Q: The target is a DUF1330 domain-containing protein from Pseudomonadota: MENLLQPTGDQVRAFRNRQSGEPIAMLNLLKFKSHATYEDGRDSSLSGREAYALYAKNFREIMEPEGVTILYSGDVRGLLIGHGDDLWDAVALIRYPNTQVMLDMLRNEAYQAAQHHRAAGLEGQLLVECGEGFGF

The starting antibody Fv, numbered sequentially along each chain, is: VH: QVKLVESGGGVVQPGRSLRLSCEASGFTLMYFDMHWVRQAPGKGLEWVAVIEVEEDKKYYADSVKGRFTISRDNSKNTVFMQMDSLRAEDTAVYYCHRMNEQKGKLYDYWGQGTLVTVSS VL: DIQMTQSPSTLSASVGDRVTITCRASQSIDDYLAWYQQKAGKAPKLLIYKASNLESGVPSRFSGSGSETDFTLTISSLQPDDVATYYCQQYYSSTLTFGQGTKVEIK

Predicted structure:
């Protein structure tokens, strides 16, 4: 699996085409840089995690009023089952009222204004779409 | 901060080609419609082309249809315009332009423009 | 396509005068109309959006009105800093179109 910073056009199209009007849960599997690196070349003493936290704070301020809920976020501590050398650093599970709320977020001016913090802190991620409900 | 920087303008002879670039910063380009707007010396603003978010649909002004191609490279956060079969009437300053409407507010950004001169 | 017809093409007035510029769309564009100010050698600057909403930092002497097809930009008391060319633009469709411009001068 490959961690990236942005979806492809095909992934966005598939995401848009799957929408049903029902809530979705987005599983973020996050890999942070050790040290923040800003595109504008600014000097920063922030770790990658600390830079990402600035983005996450902005995300919550903008999106919680739109009905978005953080269901869970936490650090990865290790594998209990399975094999792998390159674990993610953190997990965040975010509920959106529907797909359109998330699509609107991607074009939100305040959200985009904080993207430089995300780019500075995040090495890459998987972002996995889940339906709402009980899987079992 | 949103910033648009055009480049690639210059002086060329009729019938030749140029490729313009617009480098975006302060936002992720793939989520927005992007436009080119031109202004001939002493003339008004003329919309030229758009590349839409949805399916990368492209629309052109009749005056450039078949000669100009808009495109983007999301990995470089850059919009391009390939201008083929240039004519004297294509002489203009070319602006990169982004519009976004959100909850009734219009967010409007322009680059500084790049000059294209088509002359013998 | 949606055509925007702007008048007058040139306007000369004295400092303190009330100035009116009109813009007509070839079809209804609801209120998806913007007004821009452009000074020589610079990119256009947004003044009014959604026909009547004043952009942040724009002097209150500027106002916009109208809907559907007929729109007006008014400068209540013309100032020297207002010498510029003014454009209306529809953004009802993604194939944006501009009026031909109104050059405003001081006598």
């Amino acid at each position: 699996m490959e961690n990236l910073l942005q979806p492809t056009g095909d992934q966005v199209r598939a995401f848009r085409n799957r929408q049903s009007g029902e809530p979705i849960a987005m599983l973020n599997l996050l890999k942070f840089k050790s040290h923040a690196t800003y595109e504008d070349g600014r000097d920063s003493s922030l770790s990658g995690r600390e830079a990402y936290a600035l983005y996450a704070k902005n995300f919550r301020e903008i999106m919680e009023p739109e009905g978005v809920t953080i269901l869970y976020s936490g650090d990865v501590r290790g594998l209990l089952i399975g094999h792998g050398d390159d674990l993610w650093d953190a997990v965040a599970l975010i509920r959106y009222p529907n797909t359109q709320v998330m699509l609107d977020m991607l074009r939100n001016e305040a959200y985009q204004a904080a993207q430089h913090h995300r780019a500075a802190g995040l090495e890459g991620q998987l972002l996995v779409e889940c339906g709402e409900g009980f899987g079992f | 901060q949103v910033k648009l920087v055009e480049s690639g303008g210059g002086v060329v002879q009729p019938g030749r080609s140029l490729r313009l670039s617009c480098e975006a910063s302060g936002f992720t380009l793939m989520y927005f419609d992007m436009h080119w707007v031109r202004q001939a010396p002493g003339k008004g603003l003329e919309w030229v082309a758009v590349i839409e978010v949805e399916e990368d649909k492209k629309y052109y002004a009749d005056s450039v249809k078949g000669r100009f191609t808009i495109s983007r490279d999301n990995s470089k956060n850059t919009v391009f315009m390939q201008m083929d079969s240039l004519r004297a009437e294509d002489t203009a300053v070319y602006y990169c332009h982004r519009m976004n409407e959100q909850k009734g507010k219009l967010y409007d950004y322009w680059g500084q423009g790049t000059l294209v001169t088509v002359s013998s | 396509d949606i055509q925007m017809t702007q008048s007058p093409s040139t306007l000369s007035a004295s400092v303190g005068d009330r100035v009116t510029i009109t813009c007509r769309a070839s079809q209804s564009i609801d209120d998806y109309l913007a007004w821009y100010q452009q000074k020589a050698g610079k990119a256009p600057k947004l003044l009014i959006y959604k026909a009547s909403n004043l952009e942040s930092g724009v002097p209150s002497r500027f106002s916009g009105s109208g809907s559907e097809t007929d729109f007006t930009l008014t400068i209540s008391s013309l100032q020297p800093d207002d010498v510029a060319t003014y454009y209306c633009q529809q953004y009802y469709s993604s194939t944006l179109t501009f009026g031909q411009g109104t050059k405003v001068e001081i006598k």

A: Every structure and effect here is a computed prediction, unconfirmed by experiment.

Q: How should the variant with heavy p.Gly26Arg and p.Arg98Asn rank against the starting design?

A: Far below it in predicted binding, with no reliable pose. Gly26 in CDR-H1 only grazes target Gln112, while Arg98 in CDR-H3 forms a salt bridge with target Glu109. Neutral asparagine cannot replace that charge, though a bulky residue at heavy 26 could also contribute.

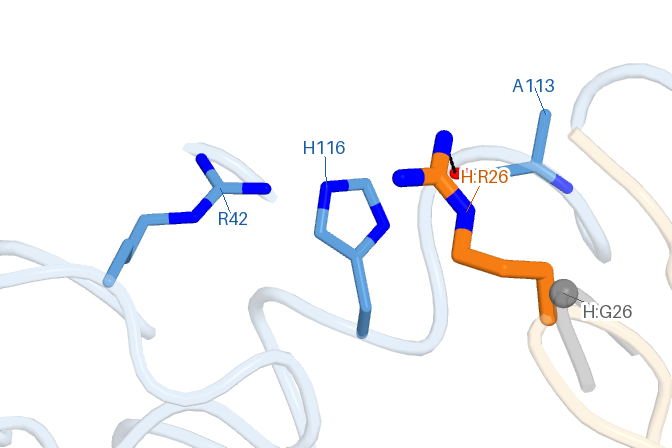
Heavy p.Gly26Arg with target Arg42, Ala113 and His116; close-ups show old side chains gray, new ones orange and target residues blue. Dashes in these pictures mark polar contacts in a single prediction; the discussion ignores those that don't recur across predictions.

Q: In what direction, if any, would heavy p.Tyr31Gly with p.Val53Ser move binding?

A: Downward, as modelled. Tyr31 in CDR-H1 hydrogen-bonds to target Gln6 and rests against Pro7 and Leu106; glycine merely brushes the surface. Heavy 53 in CDR-H2 makes little contact either way. New contacts appear at target Glu39 and Gln115, but heavy Lys103 loses its salt bridge to target Glu66. Removing the ring is a plausible cause.

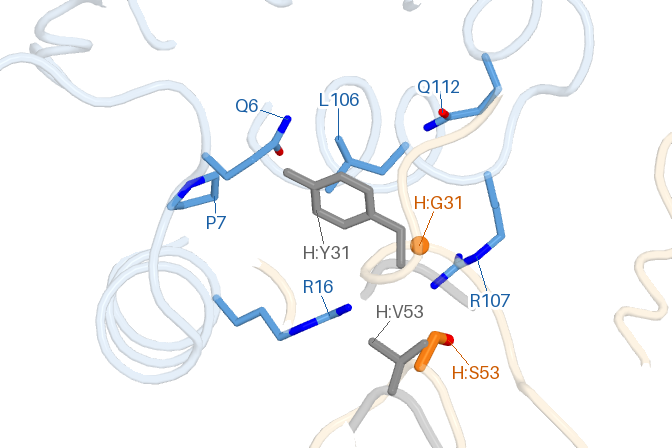
Heavy p.Tyr31Gly and p.Val53Ser with target Gln6, Pro7, Arg16, Leu106 and Arg107.

Q: Heavy p.Phe27Gln with p.Glu55Asp: good idea or bad idea?

A: Bad idea; predicted binding drops. Asp55 in CDR-H2 gains a salt bridge to target Arg13, but Gln27 gives up phenylalanine's packing against target Gln112, and heavy Thr28 loses a hydrogen bond to that residue. The CDR-H1 losses may outweigh the new charge pair.

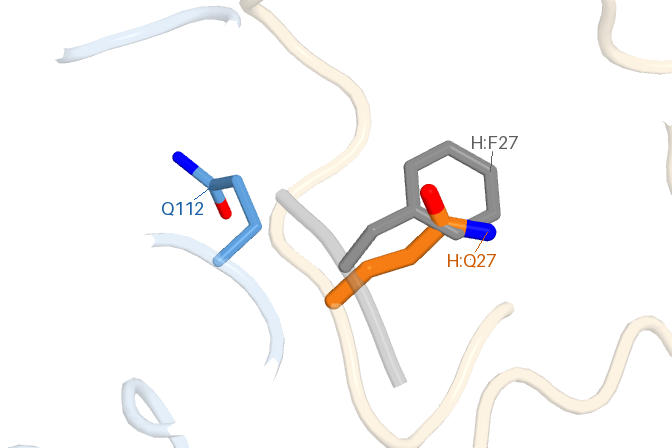
Heavy p.Phe27Gln with target Gln112.

Q: Judge heavy p.Phe27Leu, p.Thr28Ile and p.Phe32Arg together: does binding drop?

A: Yes, steeply in the prediction, and the placement becomes uncertain. All three original CDR-H1 residues meet target Gln112, and Phe32 also lies against target Arg107. Isoleucine lacks threonine's hydrogen-bonding hydroxyl, and arginine would bring like charges together, but their effects cannot be separated.

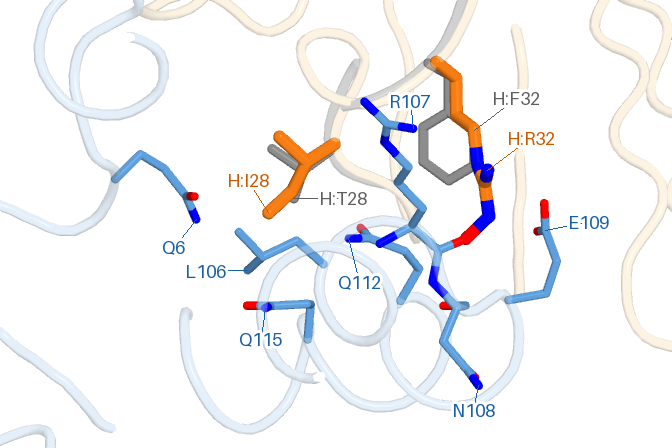
Heavy p.Phe32Arg and p.Thr28Ile with target Gln6, Arg107, Glu109 and Gln112.

Q: True or false: heavy p.Asn100Asp, p.Gln102Tyr and p.Lys103Tyr would favor binding.

A: False; they are predicted to disfavor it strongly, leaving no dependable pose. In CDR-H3, Asn100 hydrogen-bonds to target Glu109 and the Arg107 backbone, Gln102 contacts target Asn108 and Glu109, and Lys103 pairs with target Glu66. Adding an acid and removing a base probably suits these glutamates poorly.

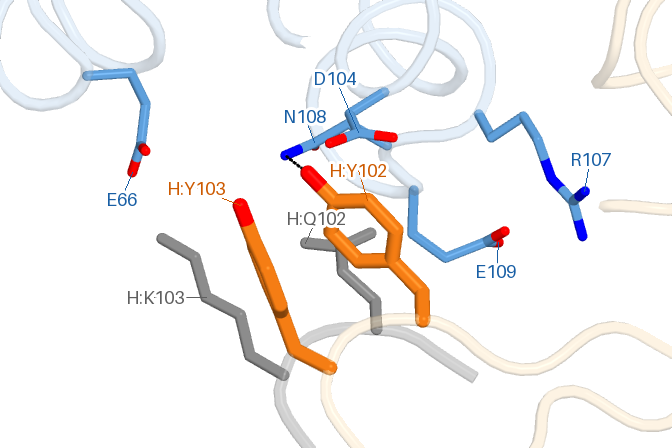
Heavy p.Gln102Tyr and p.Lys103Tyr with target Glu66, Asp104, Asn108 and Glu109.

Q: Where should heavy p.Gln102Phe, p.Tyr107Phe and p.Tyr109Ile rank against the incumbent, still the starting design?

A: Above it in predicted binding, so all three CDR-H3 mutations carry forward. Phe102 trades a hydrogen bond to the target Glu109 backbone for broader packing across Asp104, Arg107 and Asn108. Heavy Phe107 still leans on target Glu109, while heavy Ile109 makes no lasting contact. Heavy Glu101 gains a backbone hydrogen bond to target Arg107, though heavy Phe27 and Thr28 loosen at Gln112. The ring at heavy 102 may explain the gain, but it is not tested alone.

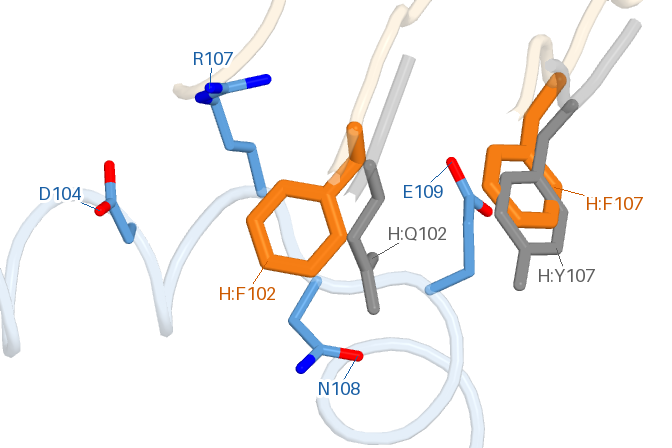
Heavy p.Gln102Phe and p.Tyr107Phe with target Asp104, Arg107, Asn108 and Glu109.

Q: Which way would heavy p.Phe32Tyr, p.Phe102Leu and p.Phe107Tyr move binding?

A: Downward, by the prediction. All three keep their packing partners, Tyr32 adds a hydrogen bond to the target Arg107 backbone, and heavy Thr28 regains one to target Gln112. The contacts do not explain the decline.

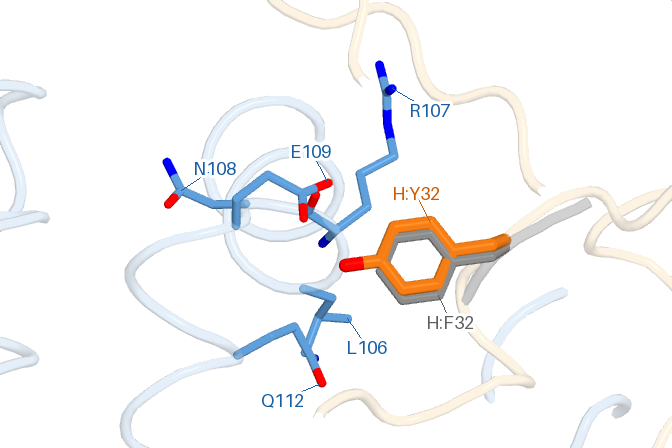
Heavy p.Phe32Tyr with target Leu106, Arg107, Glu109 and Gln112.

Q: Is heavy p.Gly26Glu with p.Asn100Trp and p.Phe102Leu a good idea or a bad one?

A: A bad one; predicted binding plunges and no convincing pose emerges. Gly26 only skims the target, but Asn100 hydrogen-bonds to target Arg107 and Glu109, and Phe102 covers the adjoining surface. Tryptophan may be too bulky for asparagine's polar niche, although the other mutations could share responsibility.

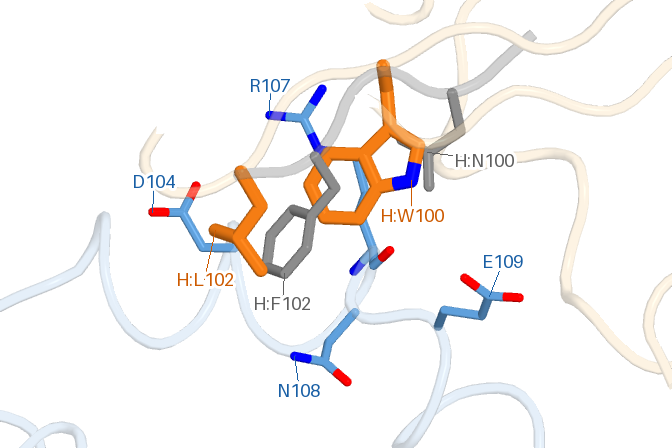
Heavy p.Asn100Trp and p.Phe102Leu with target Asp104, Arg107, Asn108 and Glu109.

Q: Judge heavy p.Tyr31Glu alone: does binding drop?

A: Yes, sharply as computed, with the binder's position left unclear. Tyrosine offers a hydrogen bond to target Gln6 and a ring against Pro7 and Leu106. Glutamate can hydrogen-bond too, but its charge is presumably a poor substitute beside those nonpolar residues.

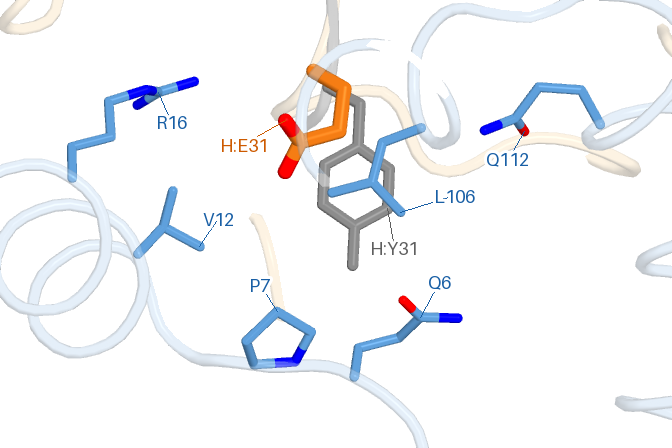
Heavy p.Tyr31Glu with target Gln6, Pro7, Val12 and Leu106.

Q: True or false: heavy p.Phe32Met would favor binding.

A: False; it is expected to disfavor it. Methionine packs against the same target residues, Arg107 and Gln112, so the contacts alone give no reason. A flexible chain may fit their flat side-chain groups less well than phenylalanine does.

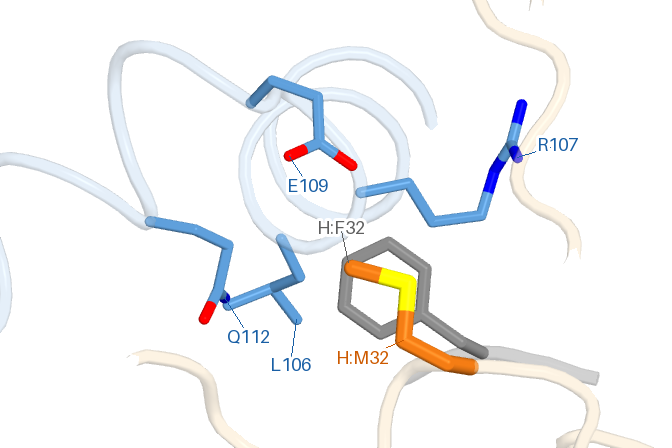
Heavy p.Phe32Met with target Leu106, Arg107, Glu109 and Gln112.

Q: How should heavy p.Glu54Trp rank against the incumbent?

A: Above it in predicted binding, and it becomes the incumbent. Glu54 in CDR-H2 forms a salt bridge with target Arg16. Tryptophan keeps contact with Arg16, reaches target Val12 and Leu103, and adds a backbone hydrogen bond with Arg13. Neighboring heavy Glu55 takes over the bridge to Arg16. The large ring appears to cover a hydrophobic patch on the target's helices without sacrificing the charge pairing.

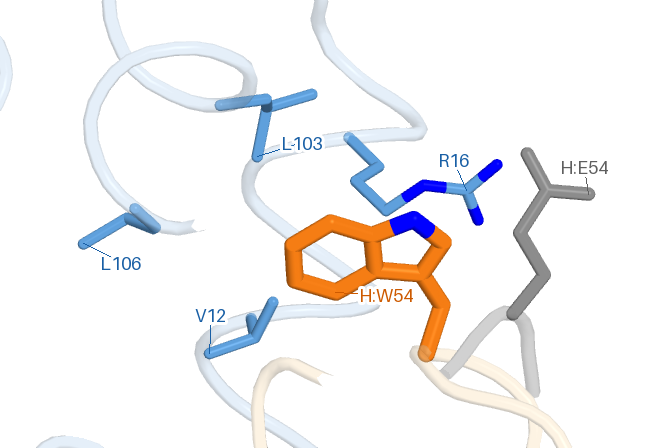
Heavy p.Glu54Trp with target Val12, Arg16, Leu103 and Leu106.

Q: In what direction would heavy p.Ile109Tyr with light p.Tyr32Asp move binding?

A: Upward, as modelled, and both are kept. The restored heavy Tyr109 just brushes target Glu109, and light 32 in CDR-L1 has no persistent target contact before or after. Heavy Tyr31 gains a backbone hydrogen bond with target Arg107 and loses its packing on Pro7. The benefit may be indirect, and neither mutation can be credited alone.

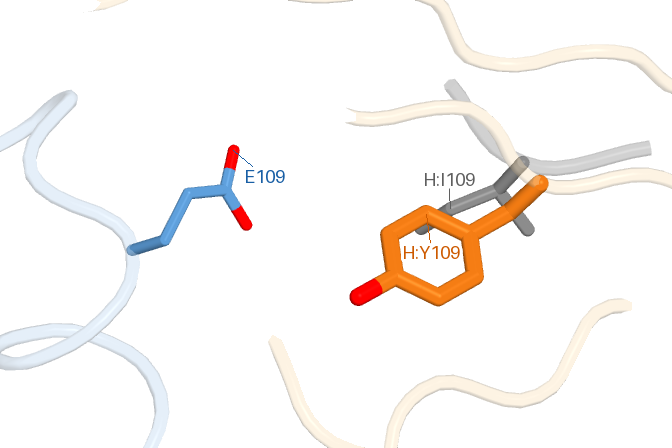
Heavy p.Ile109Tyr with target Glu109.

Q: Heavy p.Tyr31Ile, p.Phe102Leu and p.Lys103Arg: good idea or bad idea?

A: Bad idea; predicted affinity falls a long way, and the complex has no trustworthy arrangement. Isoleucine cannot reproduce Tyr31's side-chain hydrogen bonding at target Gln6, and leucine removes the ring lying over target Asp104, Arg107 and Asn108. Arginine retains the charge that pairs with target Glu66, so the aromatic losses seem likelier causes.

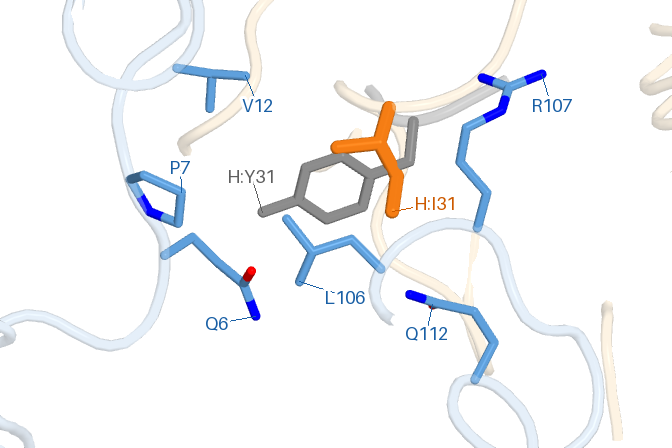
Heavy p.Tyr31Ile with target Gln6, Pro7, Leu106 and Arg107.

Q: Judge heavy p.Phe27Thr, p.Trp54Phe and p.Phe107Pro: does binding drop?

A: Yes, heavily in the prediction, which settles on no clear pose. Phe27 by now only grazes target Gln112, but Trp54 spans target Val12, Arg16, Leu103 and Arg107, and heavy Phe107 rests on target Glu109. A smaller ring may cover less of the patch, and proline may distort CDR-H3.

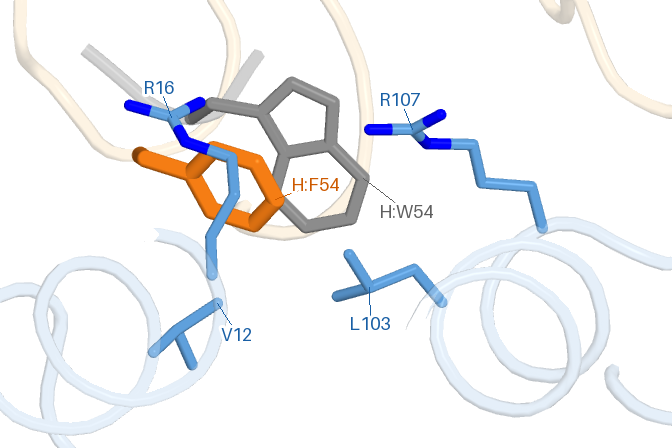
Heavy p.Trp54Phe with target Val12, Arg16, Leu103 and Arg107.

Q: Which design is best overall?

A: The incumbent, which differs from the start by heavy p.Glu54Trp, p.Gln102Phe and p.Tyr107Phe and light p.Tyr32Asp. Its predicted binding is far better than the starting design's, and its interface is confidently modelled. Its sequence is: VH: QVKLVESGGGVVQPGRSLRLSCEASGFTLMYFDMHWVRQAPGKGLEWVAVIEVWEDKKYYADSVKGRFTISRDNSKNTVFMQMDSLRAEDTAVYYCHRMNEFKGKLFDYWGQGTLVTVSS VL: DIQMTQSPSTLSASVGDRVTITCRASQSIDDDLAWYQQKAGKAPKLLIYKASNLESGVPSRFSGSGSETDFTLTISSLQPDDVATYYCQQYYSSTLTFGQGTKVEIK

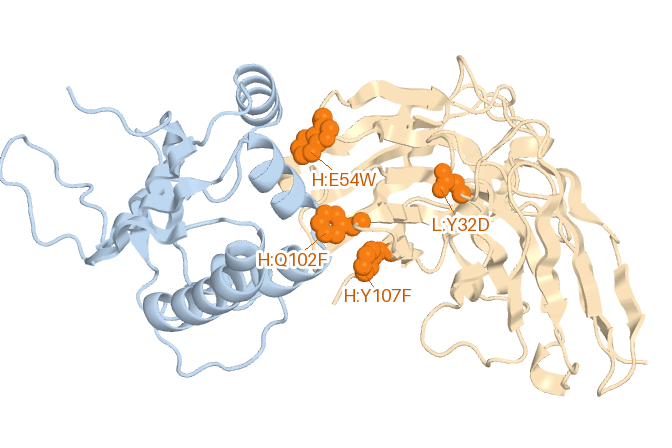
The whole final complex, with the target pale blue, the binder pale orange and side chains that differ from the start as orange spheres.

Q: What does this target want from a binder?

A: The predictions favor a heavy-chain interface of aromatic rings and matched polar groups. Single mutations give the clearest support: tryptophan at heavy 54 over target Val12, Arg16 and Leu103, tyrosine at heavy 31 by target Gln6 and Leu106, and phenylalanine at heavy 32 against target Arg107 and Gln112.

Combined mutations suggest, less firmly, keeping phenylalanine at heavy 102 and 107, small polar Thr28 and Asn100 for hydrogen bonds, and positive Arg98 and Lys103 opposite target Glu109 and Glu66. In the final model, heavy Met30 also packs against target Pro7 and Val12, and heavy Glu55 pairs with target Arg16.

The predictions disfavor an acid at heavy 31 and methionine at heavy 32. Variants that put leucine at heavy 102, replace Asn100 or remove either of those positive charges also fare worse, and an added hydrogen bond or salt bridge does not by itself ensure better predicted binding.